The target is a DUF7718 domain-containing protein from Anaerolineae: MAQLNAPEDKVCKTLAQETAFEVSLDLGVMMRVRFVRQRNRIISFVVQLECLIDNNWYPIIRYDTAHQFAHYDILRPDGTQDKRPMSVTDFNEALTYAQQDIKANFRYYRTRFEGWLNE

The starting design is a 71-residue minibinder: QLLYARFDNVEGLIAFVALMGLDSEDAHRGLKEFLKENDISKEELYEEMNELTGVTREEFDKFYDAALAAQ

Computed backbone of the complex, before any changes:
């Protein structure tokens, strides 16, 4: 018969909510974003710039919260990476900064990576 | 400009719109692309955007109309 209102919307607010999206920023330039939000706070994220160079997709720079702090990895063609802490410690602010940095600077990051490929 | 976008849910679209700004052509195209693949009403979208960003009705209506007129 008629269903009673369940408290599902209150239970749903305590569950971790996963979000992912990907967008092209230019020809051969992709940003992939994934984050988990619980109770309106970001508890983890990954933001990665990827570029198509000489018919290969390469990860260029990655911001993430692995190891329970916000940091970024400068990725190199030989598979090595330099891990650096972000100065922004709040995860909500760090997620926003990561996306803004990639949006503003992807041409520089691509050019730098291309330079390393030619070494 | 925006050649491809994929959003898992409305929150992903809203995060992208917040990044680009309500007056961004990329944000307008992002919404238009989202509406092609997702069955969400204008009112449902407003409620989600208002909850997550505090967008006013006036700002939202302008954004939505601009996105539908894009291209």
């Amino acid at each position: 018969m008629a269903q009673l209102n369940a408290p599902e919307d209150k239970v749903c607010k305590t569950l971790a909510q996963e979000t992912a999206f990907e967008v092209s920023l230019d020809l051969g330039v992709m940003m992939r974003v994934r984050f988990v939000r619980q109770r309106n706070r970001i508890i983890s994220f990954v933001v990665q710039l990827e570029c198509l160079i000489d018919n290969n997709w390469y990860p260029i720079i990655r911001y993430d919260t692995a190891h329970q702090f916000a940091h970024y990895d400068i990725l190199r063609p030989d598979g090595t990476q330099d891990k650096r802490p972000m100065s922004v410690t709040d995860f909500n602010e760090a997620l926003t900064y990561a996306q803004q940095d990639i949006k503003a600077n992807f041409r520089y990051y691509r050019t730098r990576f291309e330079g390393w490929l030619n070494e | 400009q925006l050649l491809y976008a994929r959003f898992d849910n409305v929150e992903g679209l809203i995060a992208f719109v917040a990044l680009m700004g309500l007056d961004s052509e990329d944000a307008h195209r992002g919404l238009k692309e989202f509406l092609k693949e997702n069955d969400i009403s204008k009112e449902e979208l407003y409620e989600e955007m208002n909850e997550l960003t505090g967008v006013t009705r006036e700002e939202f209506d302008k954004f939505y109309d601009a996105a539908l007129a894009a291209q």

The site runs along a target strand, roughly Q17 to D26, and takes in nearby F35 and R37 and a helix carrying Q99, Q100 and K103. The binder pairs its first strand with the target's through backbone hydrogen bonds, while its first helix lies over target F21 and V23. All structures and binding effects here are computed, not measured.

What is the net effect of L2V+D8H+L68K on the starting design? A predicted gain in binding, making this mutant the current lead. Binder H8 keeps the aspartate's backbone bond to target A20 and adds packing and a hydrogen bond with target E22, which binder Y4 gives up. Removing a negative charge beside that glutamate plausibly helps. But V2 also settles against target V23, so the credit can't be assigned. K68 makes no steady contact.

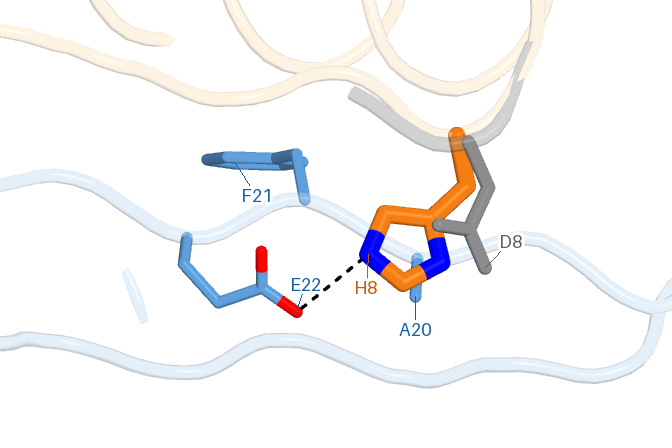
D8H beside target A20, F21 and E22, with the old side chain gray, the new one orange and target residues blue. The close-ups each come from a single predicted structure, whose polar contacts are dashed; a bond that most other predictions lack is treated as absent in the text.

Is V2E+E11F+L52M expected to increase affinity? No, a large decrease is expected, and the model can't place the binder reliably. In the lead, V2 rests on target V23, E11 forms a salt bridge with target R37, and L52 packs against that same arginine. Phenylalanine can't replace the charge pairing, though any of the three substitutions could contribute.

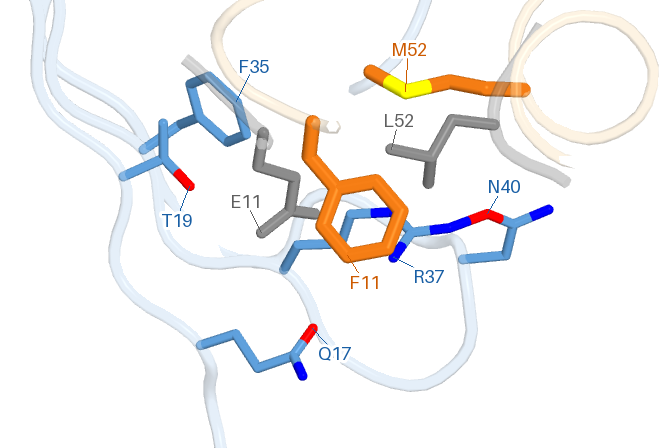
E11F and L52M near target T19, F35 and R37.

Does A18K show enhanced affinity over the current lead? Yes, it is predicted to, and it becomes the lead. The alanine, in the binder's first helix, had no steady target contact, and the longer lysine only grazes target T96. So little contact doesn't explain the gain.

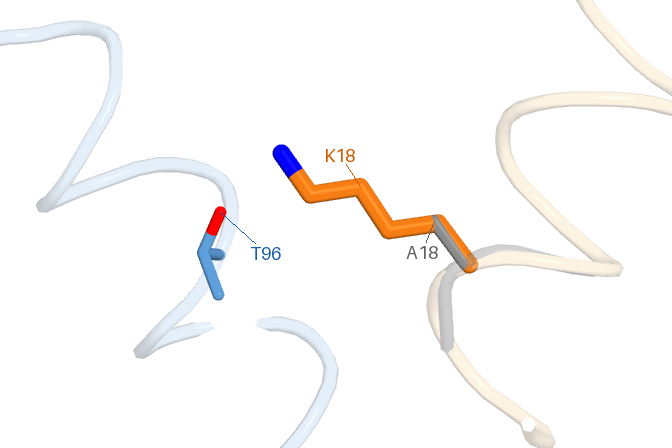
A18K near target T96.

If I introduce A5V, does binding go down? Yes, predicted binding drops sharply. Both side chains pack against target V23 from the binder's strand, but in the mutant, binder F7 loses target F21, while E11 adds packing on target R37. Valine normally suits a strand, so the likely trouble is space: its branched side chain may push neighboring contacts out of place.

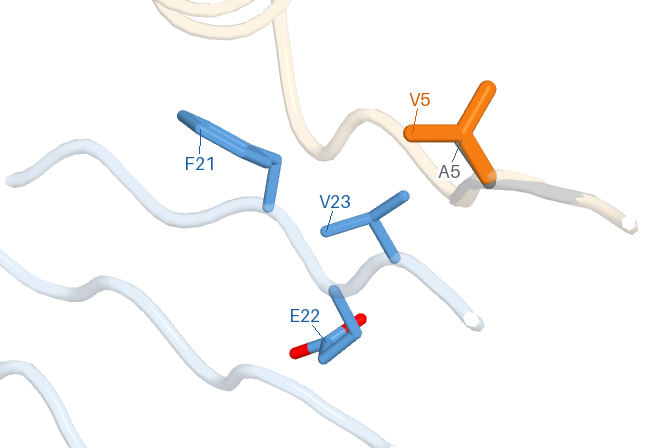
A5V against target F21, E22 and V23.

How does Y4H+E11Q+L52K bind compared with the lead? Much more weakly, the model says. Neutral Q11 still touches target T19 but loses both the hydrogen bond to it and the salt bridge to target R37. K52 leaves R37 too, perhaps because like charges repel. H4 keeps its backbone pairing with target S24, without the tyrosine's packing.

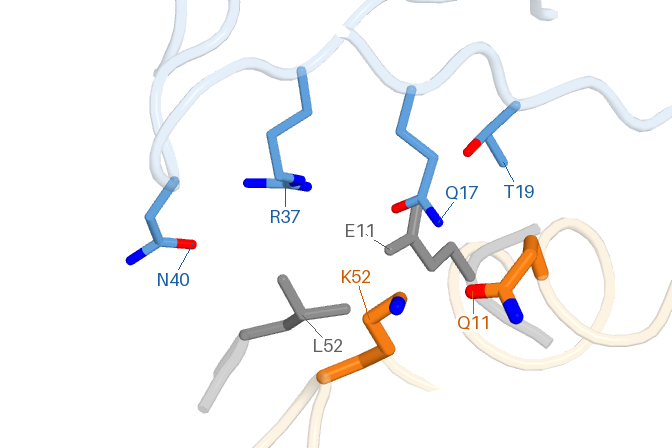
E11Q and L52K near target T19, R37 and N40.

What is the expected outcome of L3Y? Binding is likely impaired. Tyrosine packs on target D26 and L27 as leucine did, but the backbone-to-backbone bond with target S24 gives way to a different hydrogen bond. The bulkier ring may disturb the pairing at this end of the strand.

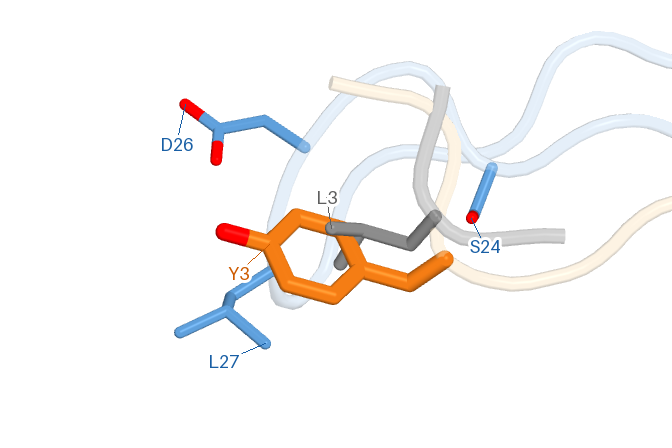
L3Y beside target S24, D26 and L27.

What does Q1F+Y4S+A5N do to binding overall? It brings a large predicted loss. F1 finds no steady partner where glutamine brushed target L25. N5 stays on target V23 and hydrogen-bonds to the backbone of target S24, but binder positions 3 and 4 both lose their backbone pairing with S24. The new bond appears to be a poor trade.

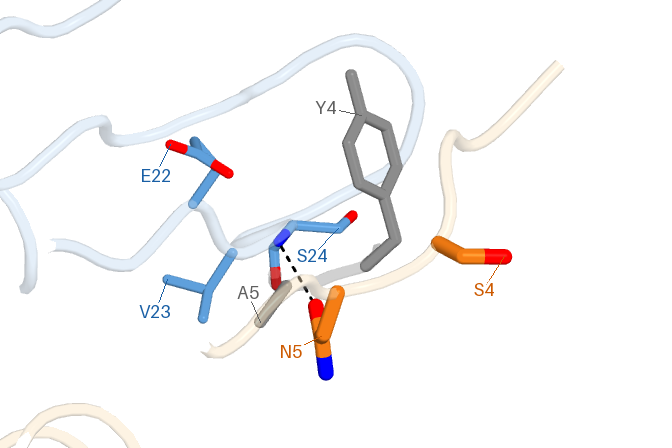
A5N and Y4S near target E22, V23 and S24, with the old binder laid onto the new pose.

Should L3W+A15T+F16L raise affinity? No, a steep fall is expected, with no dependable pose. Tryptophan adds still more bulk where tyrosine fared poorly. In the binder's helix, A15 and F16 had both covered target F21, with A15 also on target F35 and F16 on target V23. Reshaping both may spoil that hydrophobic fit.

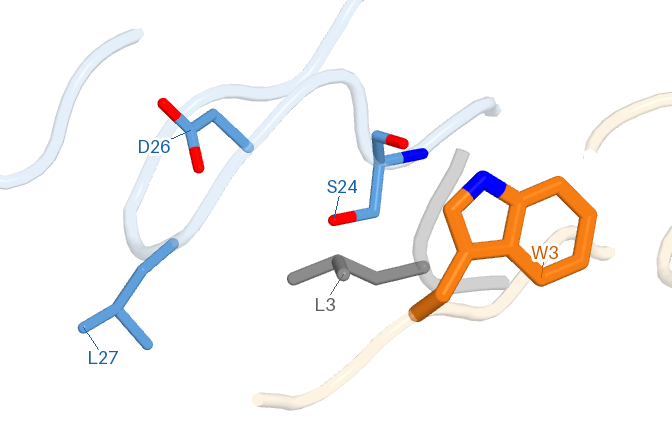
L3W beside target S24, D26 and L27.

Does A15G+L19K+E51S improve on the lead's affinity? No, predicted affinity is greatly diminished, and the binding geometry is uncertain. Glycine removes the methyl group that touched target F21 and F35, and tends to loosen helices. Binder L19 had packed on target Q99, Q100 and K103, so lysine there could put two positive charges together. E51 had no steady contact to lose.

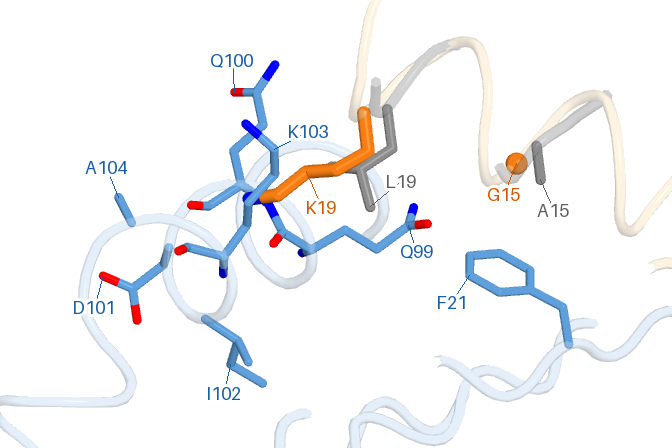
L19K and A15G near target F21, Q99 and K103, with the mutant laid onto the earlier design's pose.

And with Y4L+E11Y+L19W, does binding drop? Yes, by a wide margin in the prediction. W19 reaches target F21 and M31 but leaves target Q100. Y11 packs on target Q17 and T19, giving up the T19 hydrogen bond and R37 salt bridge. L4 keeps only its backbone pairing, and binder A5 loses target V23. The added aromatic contacts, and a new salt bridge from binder E51 to target K13, apparently don't compensate.

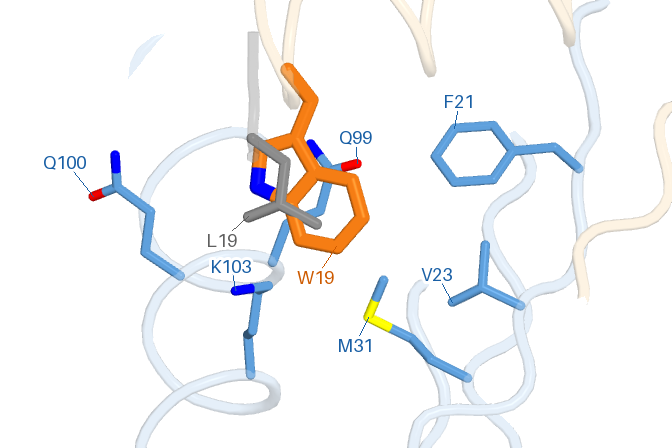
L19W among target F21, M31, Q99 and K103.

How does A5N+F7Y+L52I compare with the lead? It is modelled as binding far more weakly, without a trustworthy pose. Binder A5 and F7 had met target V23 and F21, and both substitutions bring polar groups to this greasy patch. Isoleucine also reshapes the side chain that rested on target R37. Their effects can't be separated.

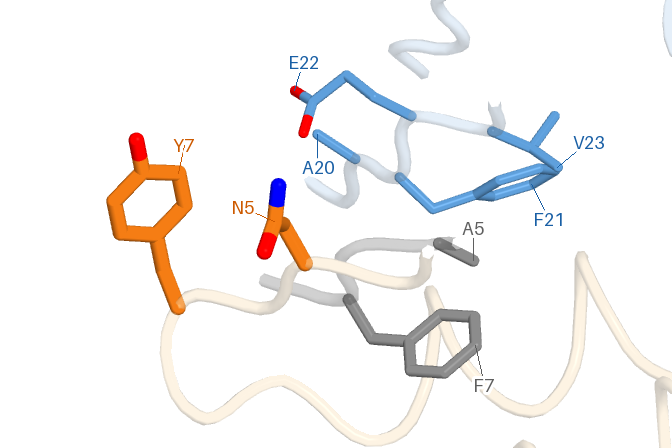
A5N and F7Y near target F21, E22 and V23, with the mutant laid onto the earlier design's pose.

What should we expect from G12A+A15E+K42R? Binding is likely improved, and this mutant takes over as lead. A12 packs on target F21, which glycine only skimmed, and alanine also favors a helix. E15 keeps the contacts with target F21 and F35 while reaching target Q99 for a hydrogen bond. Its carbon stem can lie along the rings while its tip finds a polar partner. R42 has no steady contact, and no substitution is tested alone.

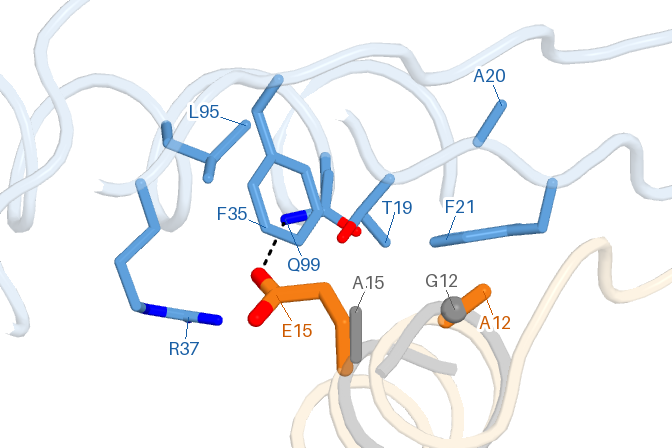
A15E and G12A near target F21, F35 and Q99.

What is the net effect of L3F+A5E+R6Y? A large computed loss, with no reliable placement of the binder. All three sit in the pairing strand, where L3 and R6 had backbone bonds to target S24 and E22. Putting a larger, charged residue at position 5, against target V23, is one plausible cause. Another ring at position 3 is a second.

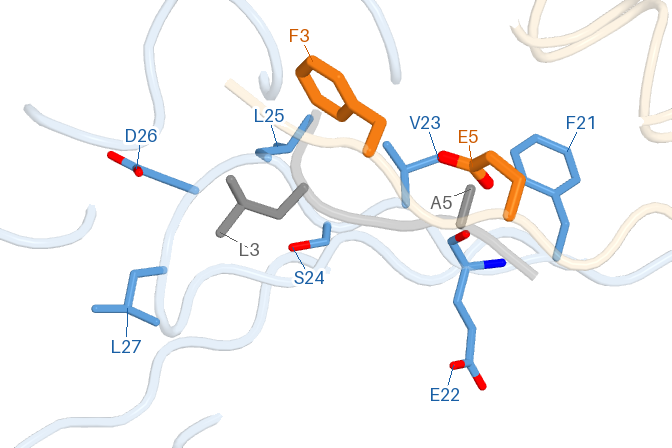
L3F and A5E along target V23, S24, D26 and L27.

Is E15Q+F16W+E51Q expected to strengthen binding? No, a large decrease is expected. Q15 stays on target F21 and F35 but loses target Q99. W16 touches target F21 and V23 as phenylalanine did, yet binder L19 comes off target K103, so the larger ring may shift the helix. Q51 loses only a faint touch on target N40.

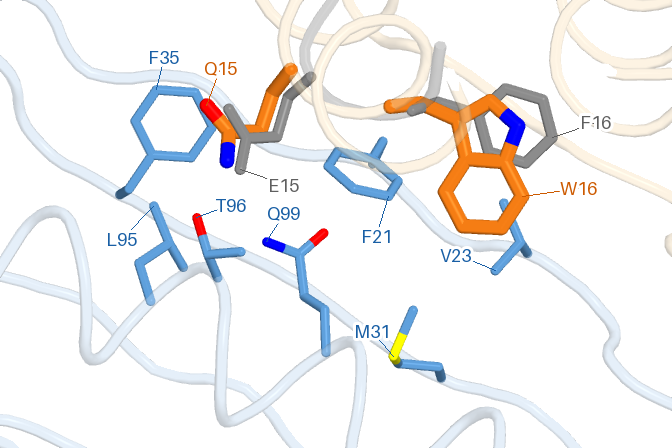
E15Q and F16W near target F21, V23, F35 and Q99.

Does Y4H alone enhance affinity? No, the prediction is comparable, and the lead stays. Histidine drops the packing on target S24 and M30 but preserves the backbone bond to S24, which seems to matter more. This suggests that the earlier Y4H+E11Q+L52K suffered mainly from its other substitutions, although that was on a different lead.

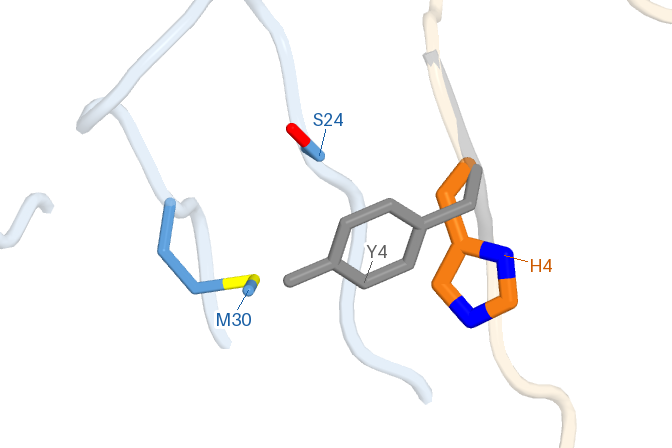
Y4H beside target S24 and M30.

If I make F16I, does binding fall? Yes, predicted binding falls a long way, and no convincing pose emerges. This single substitution removes the ring that covered target F21 and V23. Isoleucine is hydrophobic too, but smaller, branched and less suited to a helix, so shape seems to count here.

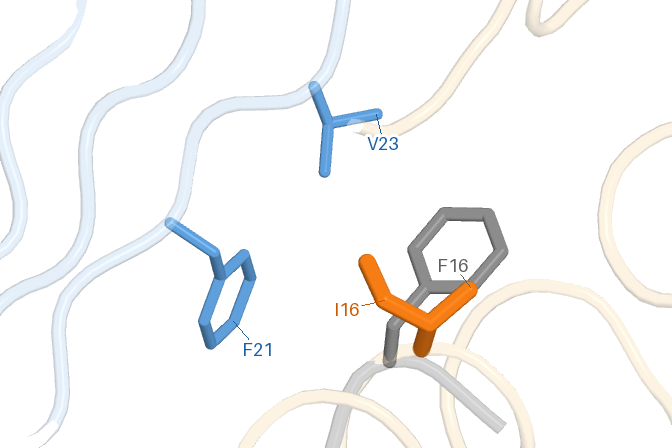
F16I near target F21 and V23.

How does L19M bind relative to the lead? More weakly, by prediction. Methionine keeps target Q99 and Q100 but loses target K103. Binder E15 also trades its packing on Q99 for target L95, and N9 takes over E11's hydrogen bond to target T19. Leucine's compact shape may seat the helix better than a flexible chain does.

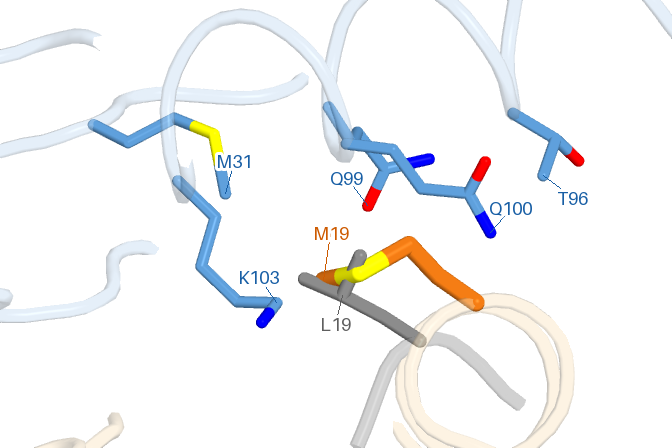
L19M near target Q99, Q100 and K103.

What is the likely outcome of V2F+H8F+F16D? Predicted binding is badly impaired, and the pose is unresolved. Aspartate replaces the ring over target F21 and V23 with a charge, probably a costly swap. F8 can't supply histidine's side-chain hydrogen bond to target E22, and F2 adds bulk where valine met target V23.

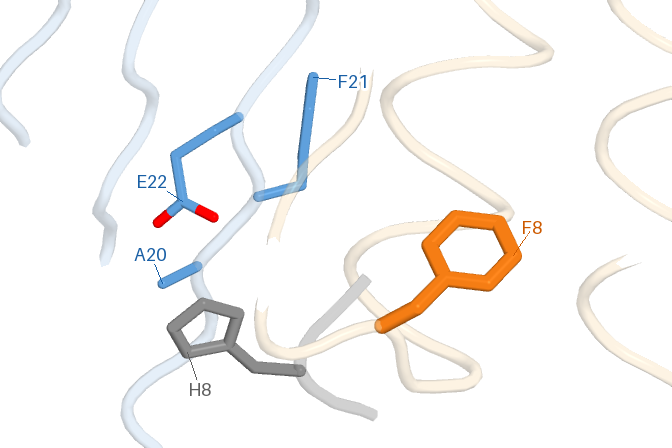
H8F near target A20, F21 and E22, with the mutant laid onto the earlier design's pose.

The best design overall carries L2V+D8H+L68K, A18K and G12A+A15E+K42R. It has a confidently modelled interface and is predicted to bind far better than the start: QVLYARFHNVEALIEFVKLMGLDSEDAHRGLKEFLKENDISREELYEEMNELTGVTREEFDKFYDAAKAAQ

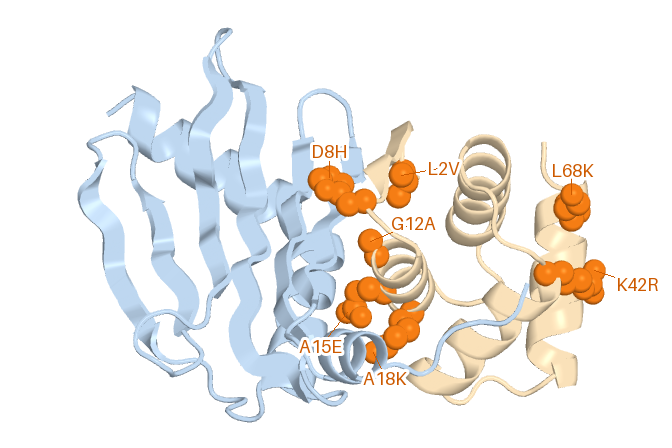
The final complex, with the target pale blue, the binder pale orange and side chains that differ from the start as orange spheres.

So what does this target want? The predictions favor a binder strand with intact backbone bonds to target A20, E22 and S24, with leucine at binder position 3 and a small alanine at 5. Position 4 tolerates tyrosine or histidine. In the binder's helix, they favor phenylalanine at 16 over target F21 and V23, and leucine at 19 against the target helix.

The evidence is softer for residues changed only in combination. It points to V2, F7 and A12 on the hydrophobic patch, L52 on target R37, and polar partners around the rim: H8 for target E22, E11 for target T19 and R37, and E15 for target Q99. K18 is favored too, for unclear reasons.

The predictions argue against crowding positions 3 and 5, removing the negative charge at 11, and treating hydrophobic side chains as interchangeable at 16 and 19.